Single-residue replacements in a nanobody against peptidase M23

The target was peptidase M23 from Bacillaceae, possibly a single domain of it.

Target sequence: MVIDELIDVTNKRLSKIDELILMNANNTLKLIDLQIQSLNELEVQTEDEKVLSQLEQQVQQLKNNRIMFVLLNKYIVSNKLDDREKNILLNILKRV

Starting nanobody (VHH), numbered sequentially along the chain: EVQLVESGGGLVQAGGSLRLSCVASGITISDDLLAWYRQPPGNERDWVATIWDGSTDYADSVKGRFTVSRDNAKNTLYLQMNSLEPEDTATYYCWDVTFDIWGQGTLVTVSS

The two are predicted to dock like this:
């Protein structure tokens, strides 16, 4: 009885923590998307090839971060990544 | 608004070939991390192939038979499937991993 109550309280706390982490991760993805959109709009207005190359590099860095958060969110929701998803994450960490 | 649409599936005899297309709209998929997955009838989705920045990787079961490629001008991902086997029967999905967008799938049936 006391043990069952401790397990239930612990499970409720873990679910709450996971919910907060997922909400923060979703907000991070929205911010990344707004940053990518802002940089893409600036690229349309920019004619300097050196500045365009710099903007494209920044967009690619944001896309790599986005992939990382997509896979982390999947892990939070399912508590599981398959071997192919793990390999993708490893490649990002090696700065692919 | 943002969609990936697979096409090119159908019925084919063992030993045959098909090319699947995944056309993106509402998003530009150049330089994205893109993948093909497949779901055999009654089974979970399995990874097939990945393309990222010119690098490709394949599941062991399809290496040497399947080729993934991307045409940035057409905003399209391809999967060329050769030497098809009945075990390749599945619904094939494209996934833009960068933006977490899945297509609806295209059915491939390989008859013996």
């Amino acid at each position: 009885m006391v043990i069952d109550e401790l397990i239930d309280v612990t499970n409720k706390r873990l679910s709450k923590i996971d919910e907060l982490i997922l909400m923060n991760a979703n907000n991070t993805l929205k911010l990344i998307d707004l940053q990518i959109q802002s940089l893409n709009e600036l690229e349309v207005q920019t004619e300097d090839e050196k500045v365009l190359s710099q903007l494209e590099q920044q967009v690619q860095q944001l896309k790599n971060n986005r992939i990382m958060f997509v896979l982390l969110n999947k892990y939070i929701v399912s508590n599981k990544l398959d071997d192919r998803e793990k390999n993708i994450l490893l490649n990002i960490l090696k700065r692919v | 608004e943002v969609q990936l649409v697979e096409s090119g599936g159908g019925l084919v005899q063992a030993g045959g070939s098909l090319r699947l297309s995944c056309v993106a709209s509402g998003i530009t998929i150049s330089d994205d991390l893109l993948a093909w997955y497949r779901q055999p009838p009654g089974n979970e989705r399995d990874w097939v192939a990945t393309i990222w920045d010119g690098s490709t990787d394949y599941a062991d079961s399809v290496k040497g038979r399947f080729t993934v490629s991307r045409d940035n001008a057409k905003n399209t991902l391809y999967l060329q499937m050769n030497s098809l086997e009945p075990e390749d029967t599945a619904t094939y999905y494209c996934w833009d991993v960068t933006f977490d967008i899945w297509g609806q799938g295209t059915l491939v049936t390989v008859s013996s």

All structures were modelled, and each effect was derived by comparing predicted interfaces rather than by measurement.

1. The first design carried D100→E in the binder's CDR3, where the aspartate lay against target V70. Predicted binding fell sharply relative to the starting sequence, which remained the incumbent. The complex could not be modelled reliably. Because glutamate keeps the charge and adds only a methylene group, the position may be sensitive to side-chain length or shape.

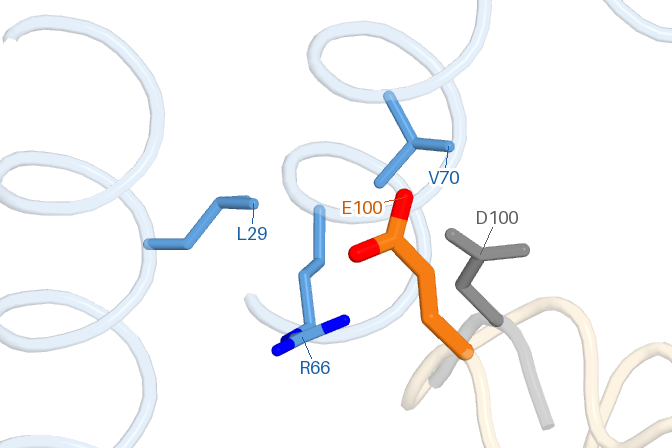
D100→E near target L29, R66 and V70, with the old side chain in gray, the new one in orange and target residues in blue. Each close-up shows one of several predicted models, with close polar atoms joined by dashes; the description keeps to bonds found in a majority of the models.

2. The replacement F99→R changed a CDR3 phenylalanine that contacted target I36, K63 and R66 and formed a backbone hydrogen bond with R66. The modelled interface was plausibly far less stable, and the incumbent was kept. No dependable binding geometry emerged. Arginine would put a positive charge beside two basic target residues while removing a ring suited to their aliphatic stems.

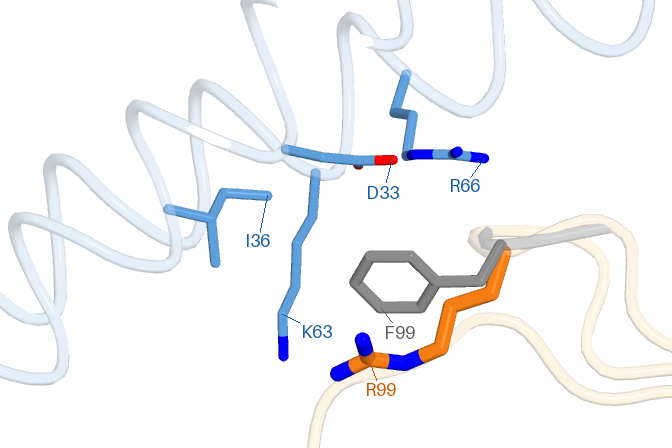
F99→R, overlaid on the earlier pose, with target D33, I36, K63 and R66.

3. T98→W altered the neighbouring CDR3 residue, which rested against target K63 and I67 and also made a backbone hydrogen bond with R66. For this binder, the replacement was predicted to hinder binding severely, and it was dropped. The nanobody's placement became uncertain, possibly because an indole ring cannot fit where a small threonine sits close to the target helix.

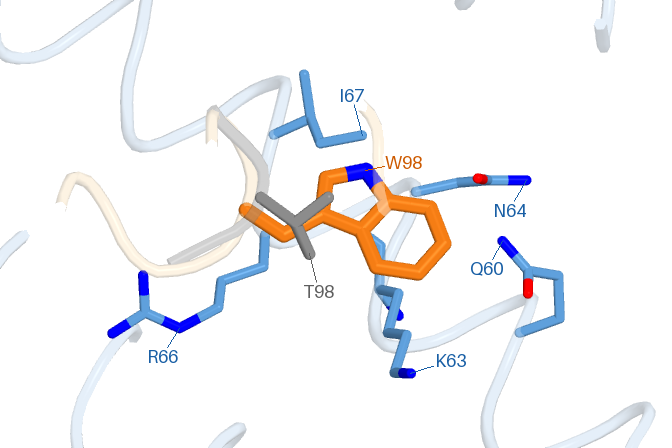
T98→W, overlaid on the earlier pose, with target Q60, K63, N64, R66 and I67.

4. In CDR2, W52→R replaced a tryptophan in contact with target I67, N91 and I92. Predicted binding went up, and this design became the incumbent. The arginine hydrogen-bonded to target Q60 and N64, although it also came near the like charge of target R95. A long, flexible hydrogen-bond donor suits these amide side chains, and the new bonds apparently outweighed both the lost ring contacts and any repulsion.

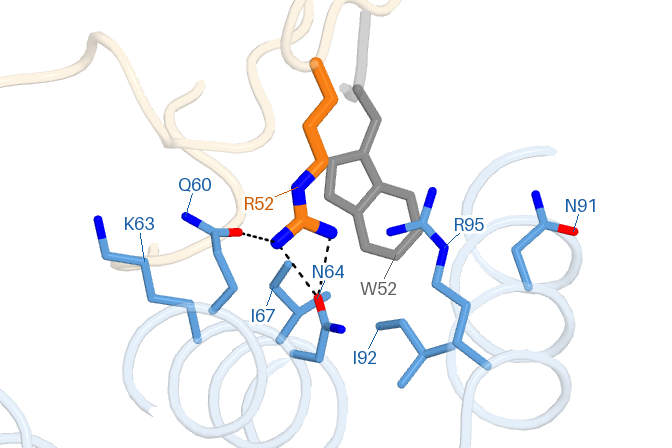
W52→R with target Q60, K63, N64, I67, N91, I92 and R95.

5. V97→K changed a CDR3 valine that only grazed target I67 and V70. The predicted interface was plausibly much less stable than that of the incumbent, which was retained. The model gave no trustworthy arrangement of the two chains. The valine's slight contacts hardly account for such a loss, but a long, charged lysine may be poorly tolerated next to this nonpolar surface.

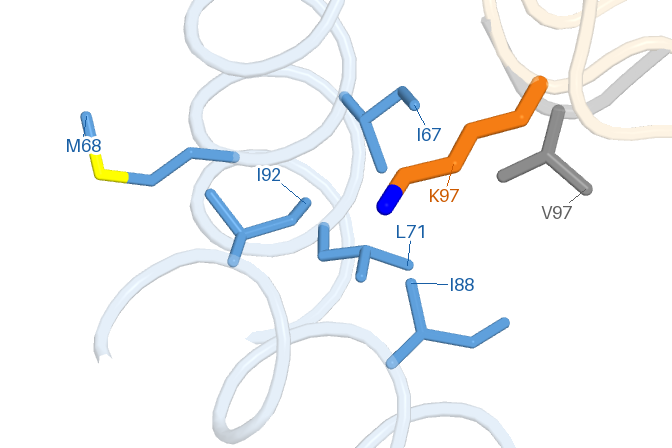
V97→K, overlaid on the earlier pose, with target I67, M68, L71, I88 and I92.

6. L33→A shortened a CDR1 leucine that lay against target I67 and I88. The replacement was predicted to hinder binding greatly and was not carried forward. The binding mode was no longer well defined. Leucine probably fits closely against the two isoleucines, a fit that a lone methyl group could not reproduce.

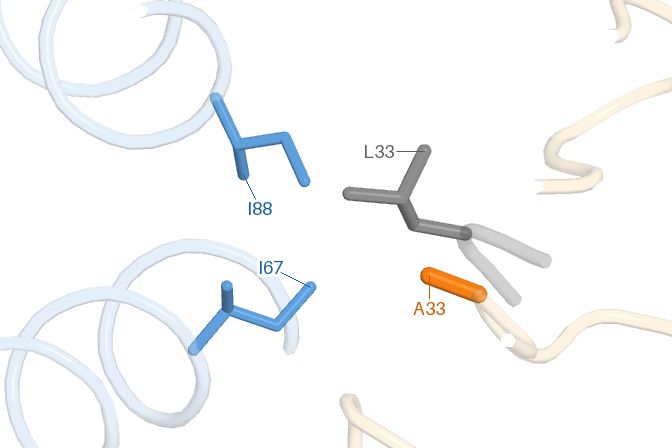
L33→A with target I67 and I88.

7. T98→H returned to the CDR3 threonine that touched target K63 and I67 and shared a backbone hydrogen bond with R66. Computed binding dropped steeply, so the incumbent stood. The complex was too uncertain for contacts to be assigned. Histidine is smaller and more polar than tryptophan, yet it too failed, suggesting little room for a ring here.

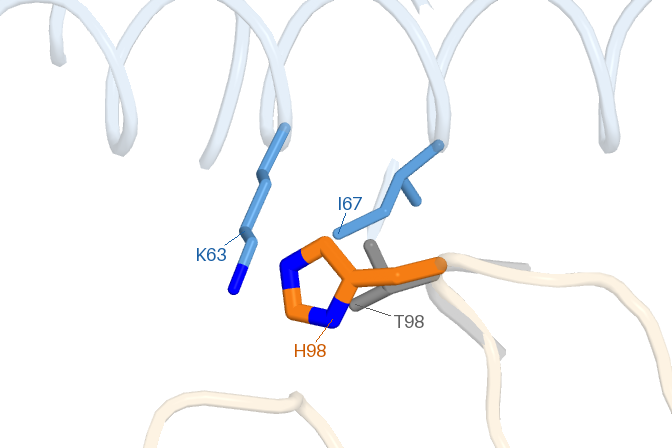
T98→H, overlaid on the earlier pose, with target K63 and I67.

8. T50→D replaced a CDR2 threonine that hydrogen-bonded to target R84. The modelled interface was plausibly more stable, and the design, now carrying both R52 and D50, became the incumbent. The aspartate formed a salt bridge with R84. A carboxylate complements the arginine's guanidinium group in charge as well as hydrogen bonding, which likely explains its advantage over a neutral hydroxyl.

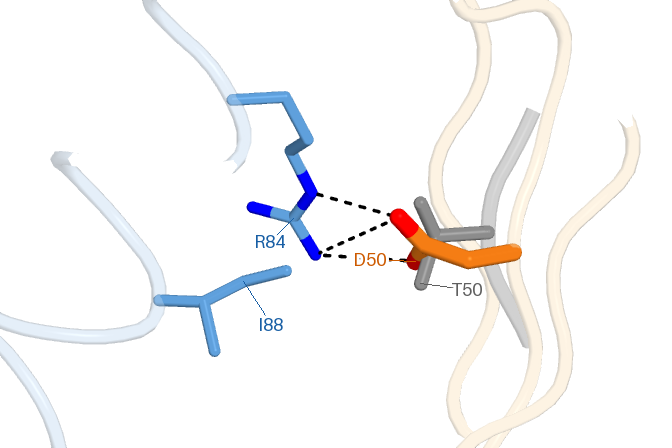
T50→D with target R84 and I88.

9. D53→N removed the charge from a CDR2 residue in marginal contact with target Q60. The replacement was predicted to be essentially binding-neutral, and D53 was kept. Asparagine brushed Q60 just as lightly, so the charge at this peripheral position seemed to matter little.

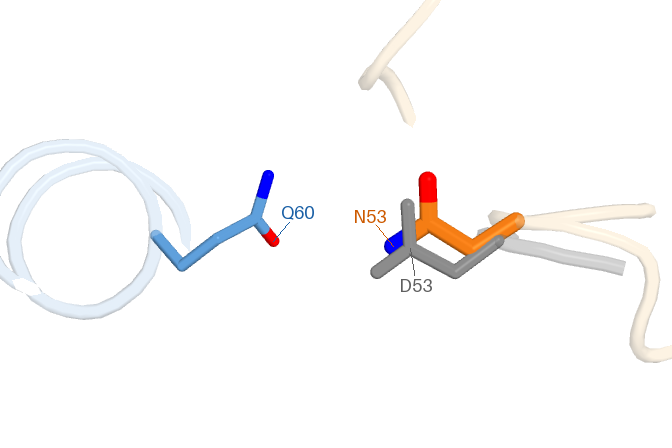
D53→N with target Q60.

10. F99→K exchanged the CDR3 ring that lay against target I36, K63 and R66 for a flexible, basic side chain. Predicted binding went down, leaving the incumbent in place. The backbone hydrogen bond with R66 survived, but the side-chain contacts did not. The loss of the ring's nonpolar surface was the likely cause, perhaps compounded by the positive charges nearby.

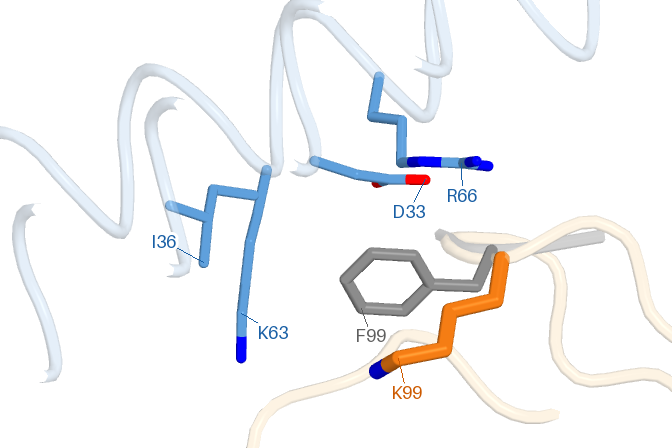
F99→K with target D33, I36, K63 and R66.

11. T98→W was made again, this time on the incumbent carrying D50 and R52, in which the threonine touched target K63, R66 and I67 and kept its backbone hydrogen bond with R66. The predicted interface was plausibly far less stable, and the design was discarded. Once more the nanobody could not be placed reliably, so the CDR2 replacements evidently did not offset the presumed crowding in CDR3.

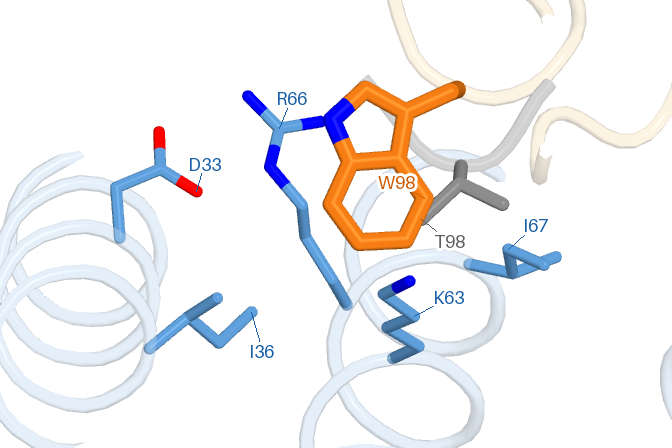
T98→W with target D33, I36, K63, R66 and I67.

12. D57→N neutralized a CDR2 aspartate that lay against target R84 and formed a salt bridge with it. The replacement was computed to be roughly binding-neutral, and the incumbent retained D57. Asparagine preserved the contact but not the salt bridge. With binder D50 already paired with R84, a further negative charge may have added little.

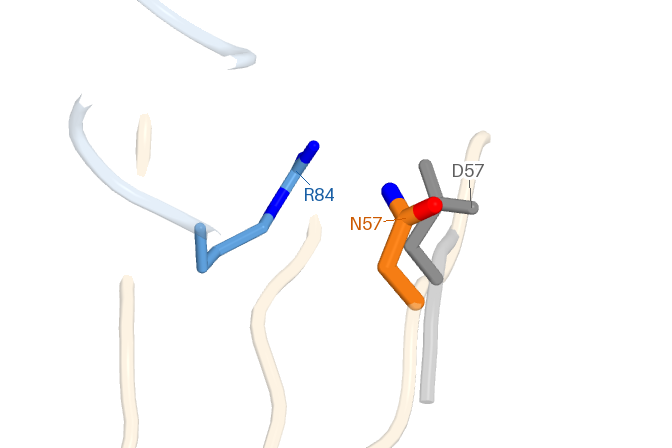
D57→N with target R84.

13. D100→L put a hydrophobic residue in place of the CDR3 aspartate touching target V70. Predicted binding decreased greatly, and the incumbent was unchanged. No reliable complex was obtained, even though leucine would seem a natural partner for valine. The contacts do not explain this result; since glutamate also failed, aspartate may be needed to support the shape of the loop.

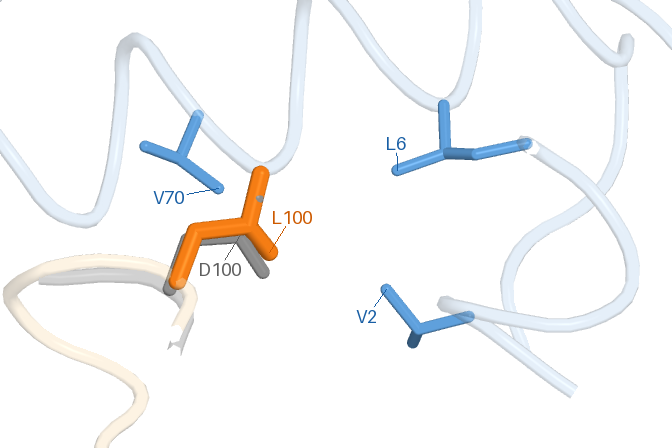
D100→L with target V2, L6 and V70.

14. T98→R introduced a long, basic side chain at the CDR3 position touching target K63, R66 and I67. The modelled interface was plausibly much less stable, and the replacement was rejected. Arginine kept only the backbone hydrogen bond with R66, and contacts shifted elsewhere. Binder D31 gained a salt bridge with target K63, while binder Y37 and W95 gained contacts with target D82 and L71, respectively. Meanwhile, binder D32 lost its salt bridge with target K63, binder L33 its contact with target I67, and binder R52 its hydrogen bond to target Q60. As suspected for the rings, excess bulk probably displaced the nanobody.

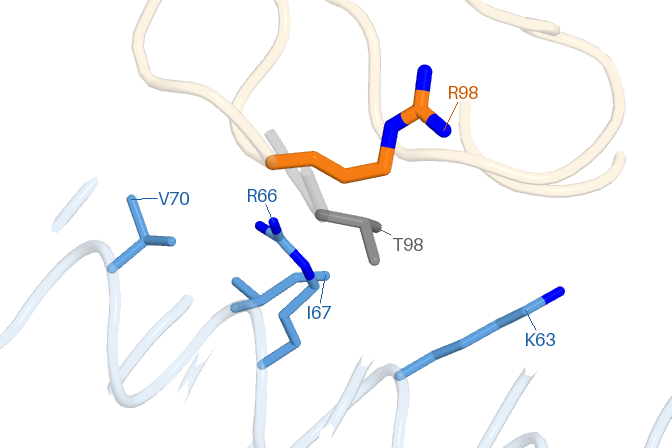
T98→R with target K63, R66, I67 and V70.

15. F99→Q placed a neutral, polar residue at the CDR3 position contacting target I36, K63 and R66. This was predicted to hinder binding, and F99 was retained. Glutamine made only a glancing contact with R66, and the backbone hydrogen bond was gone. As glutamine is uncharged, repulsion alone could not explain the losses at this position, which pointed instead to the missing ring.

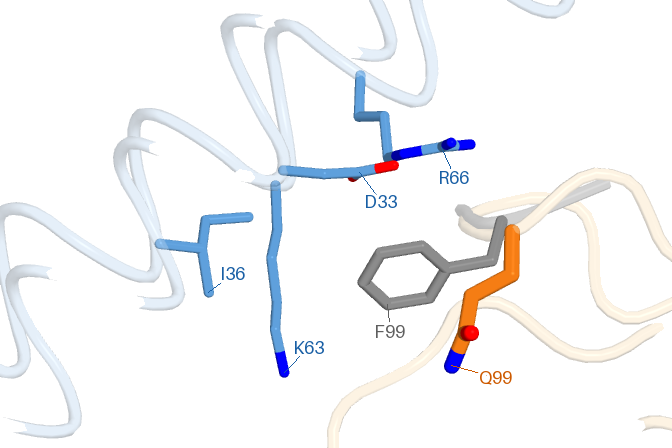
F99→Q with target D33, I36, K63 and R66.

16. D31→E lengthened a CDR1 aspartate that rested against target K63. Predicted binding stayed about level, and the incumbent kept D31. Glutamate skimmed target Q60 and K63 without forming a salt bridge. This position appeared to accommodate either acidic residue, with no benefit from the extra reach.

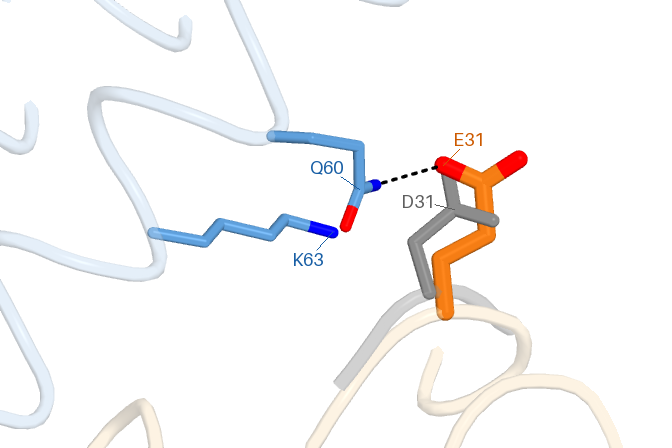
D31→E with target Q60 and K63.

17. F99→L substituted an aliphatic side chain for the CDR3 ring that met target I36, K63 and R66. The computed interface was plausibly less stable, and the incumbent remained. Leucine touched only R66 and lacked the backbone hydrogen bond, and a new salt bridge between binder D31 and target K63 did not make up the difference. Hydrophobicity alone thus seemed insufficient without the breadth of the phenyl ring.

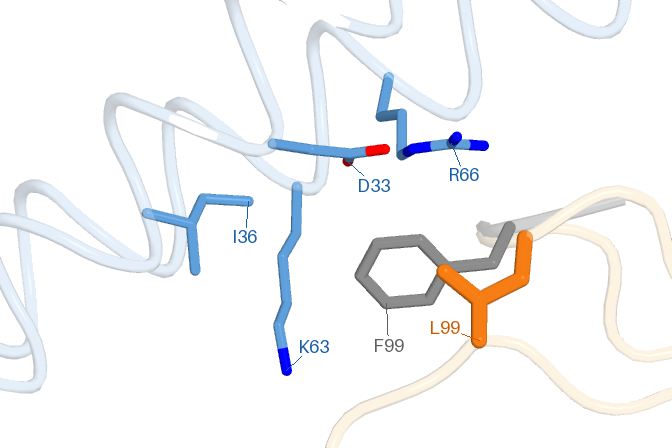
F99→L with target D33, I36, K63 and R66.

18. L33→I exchanged the CDR1 leucine contacting target I67 and I88 for its isomer. The replacement was predicted to hinder binding severely and was not adopted. The model did not settle on a credible complex. Isoleucine matches leucine in size but branches nearer the backbone, so this result, together with that for alanine, suggested a requirement for leucine's particular shape.

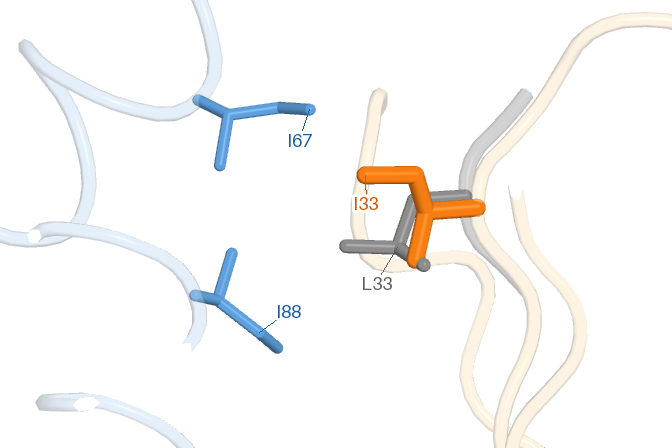
L33→I with target I67 and I88.

The best design overall was design 8, which carried W52→R and T50→D. Its interface was modelled with confidence, and its predicted binding was far better than that of the starting nanobody.

Best sequence: EVQLVESGGGLVQAGGSLRLSCVASGITISDDLLAWYRQPPGNERDWVADIRDGSTDYADSVKGRFTVSRDNAKNTLYLQMNSLEPEDTATYYCWDVTFDIWGQGTLVTVSS

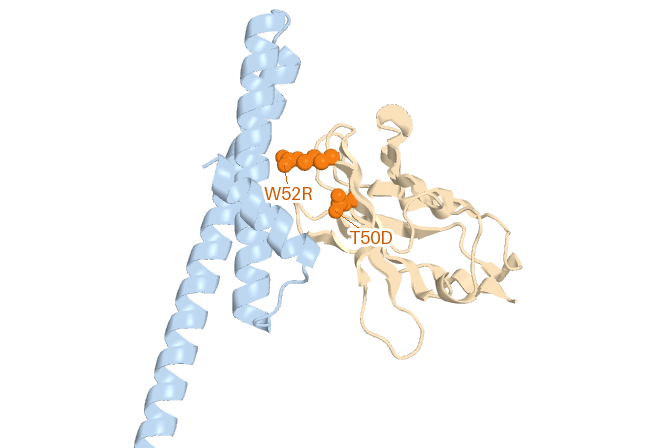
The final complex, with the target in pale blue, the binder in pale orange and the replaced side chains D50 and R52 as orange spheres.

For this target, the predictions favored a close fit against the helical surface bearing K63, R66, I67 and V70. On the binder, this meant a small threonine at position 98 and a phenylalanine at 99 reaching target I36, both with backbone hydrogen bonds to target R66. It also meant leucine at 33 against target I67 and I88, with valine at 97 and aspartate at 100 left in place.

Around this core, the predictions favored complementary polar groups: arginine at binder position 52 for target Q60 and N64, and aspartate at 50 for target R84. Binder D32 paired with target K63, Y37 hydrogen-bonded to target D82 and W47 lay against target R84, though none of these three binder residues was varied. Binder positions 31, 53 and 57 tolerated the conservative replacements tried, without gain. The predictions argued against bulk at 98, loss of the ring at 99, positive charge at 97 to 99, and even seemingly mild changes at 33 and 100.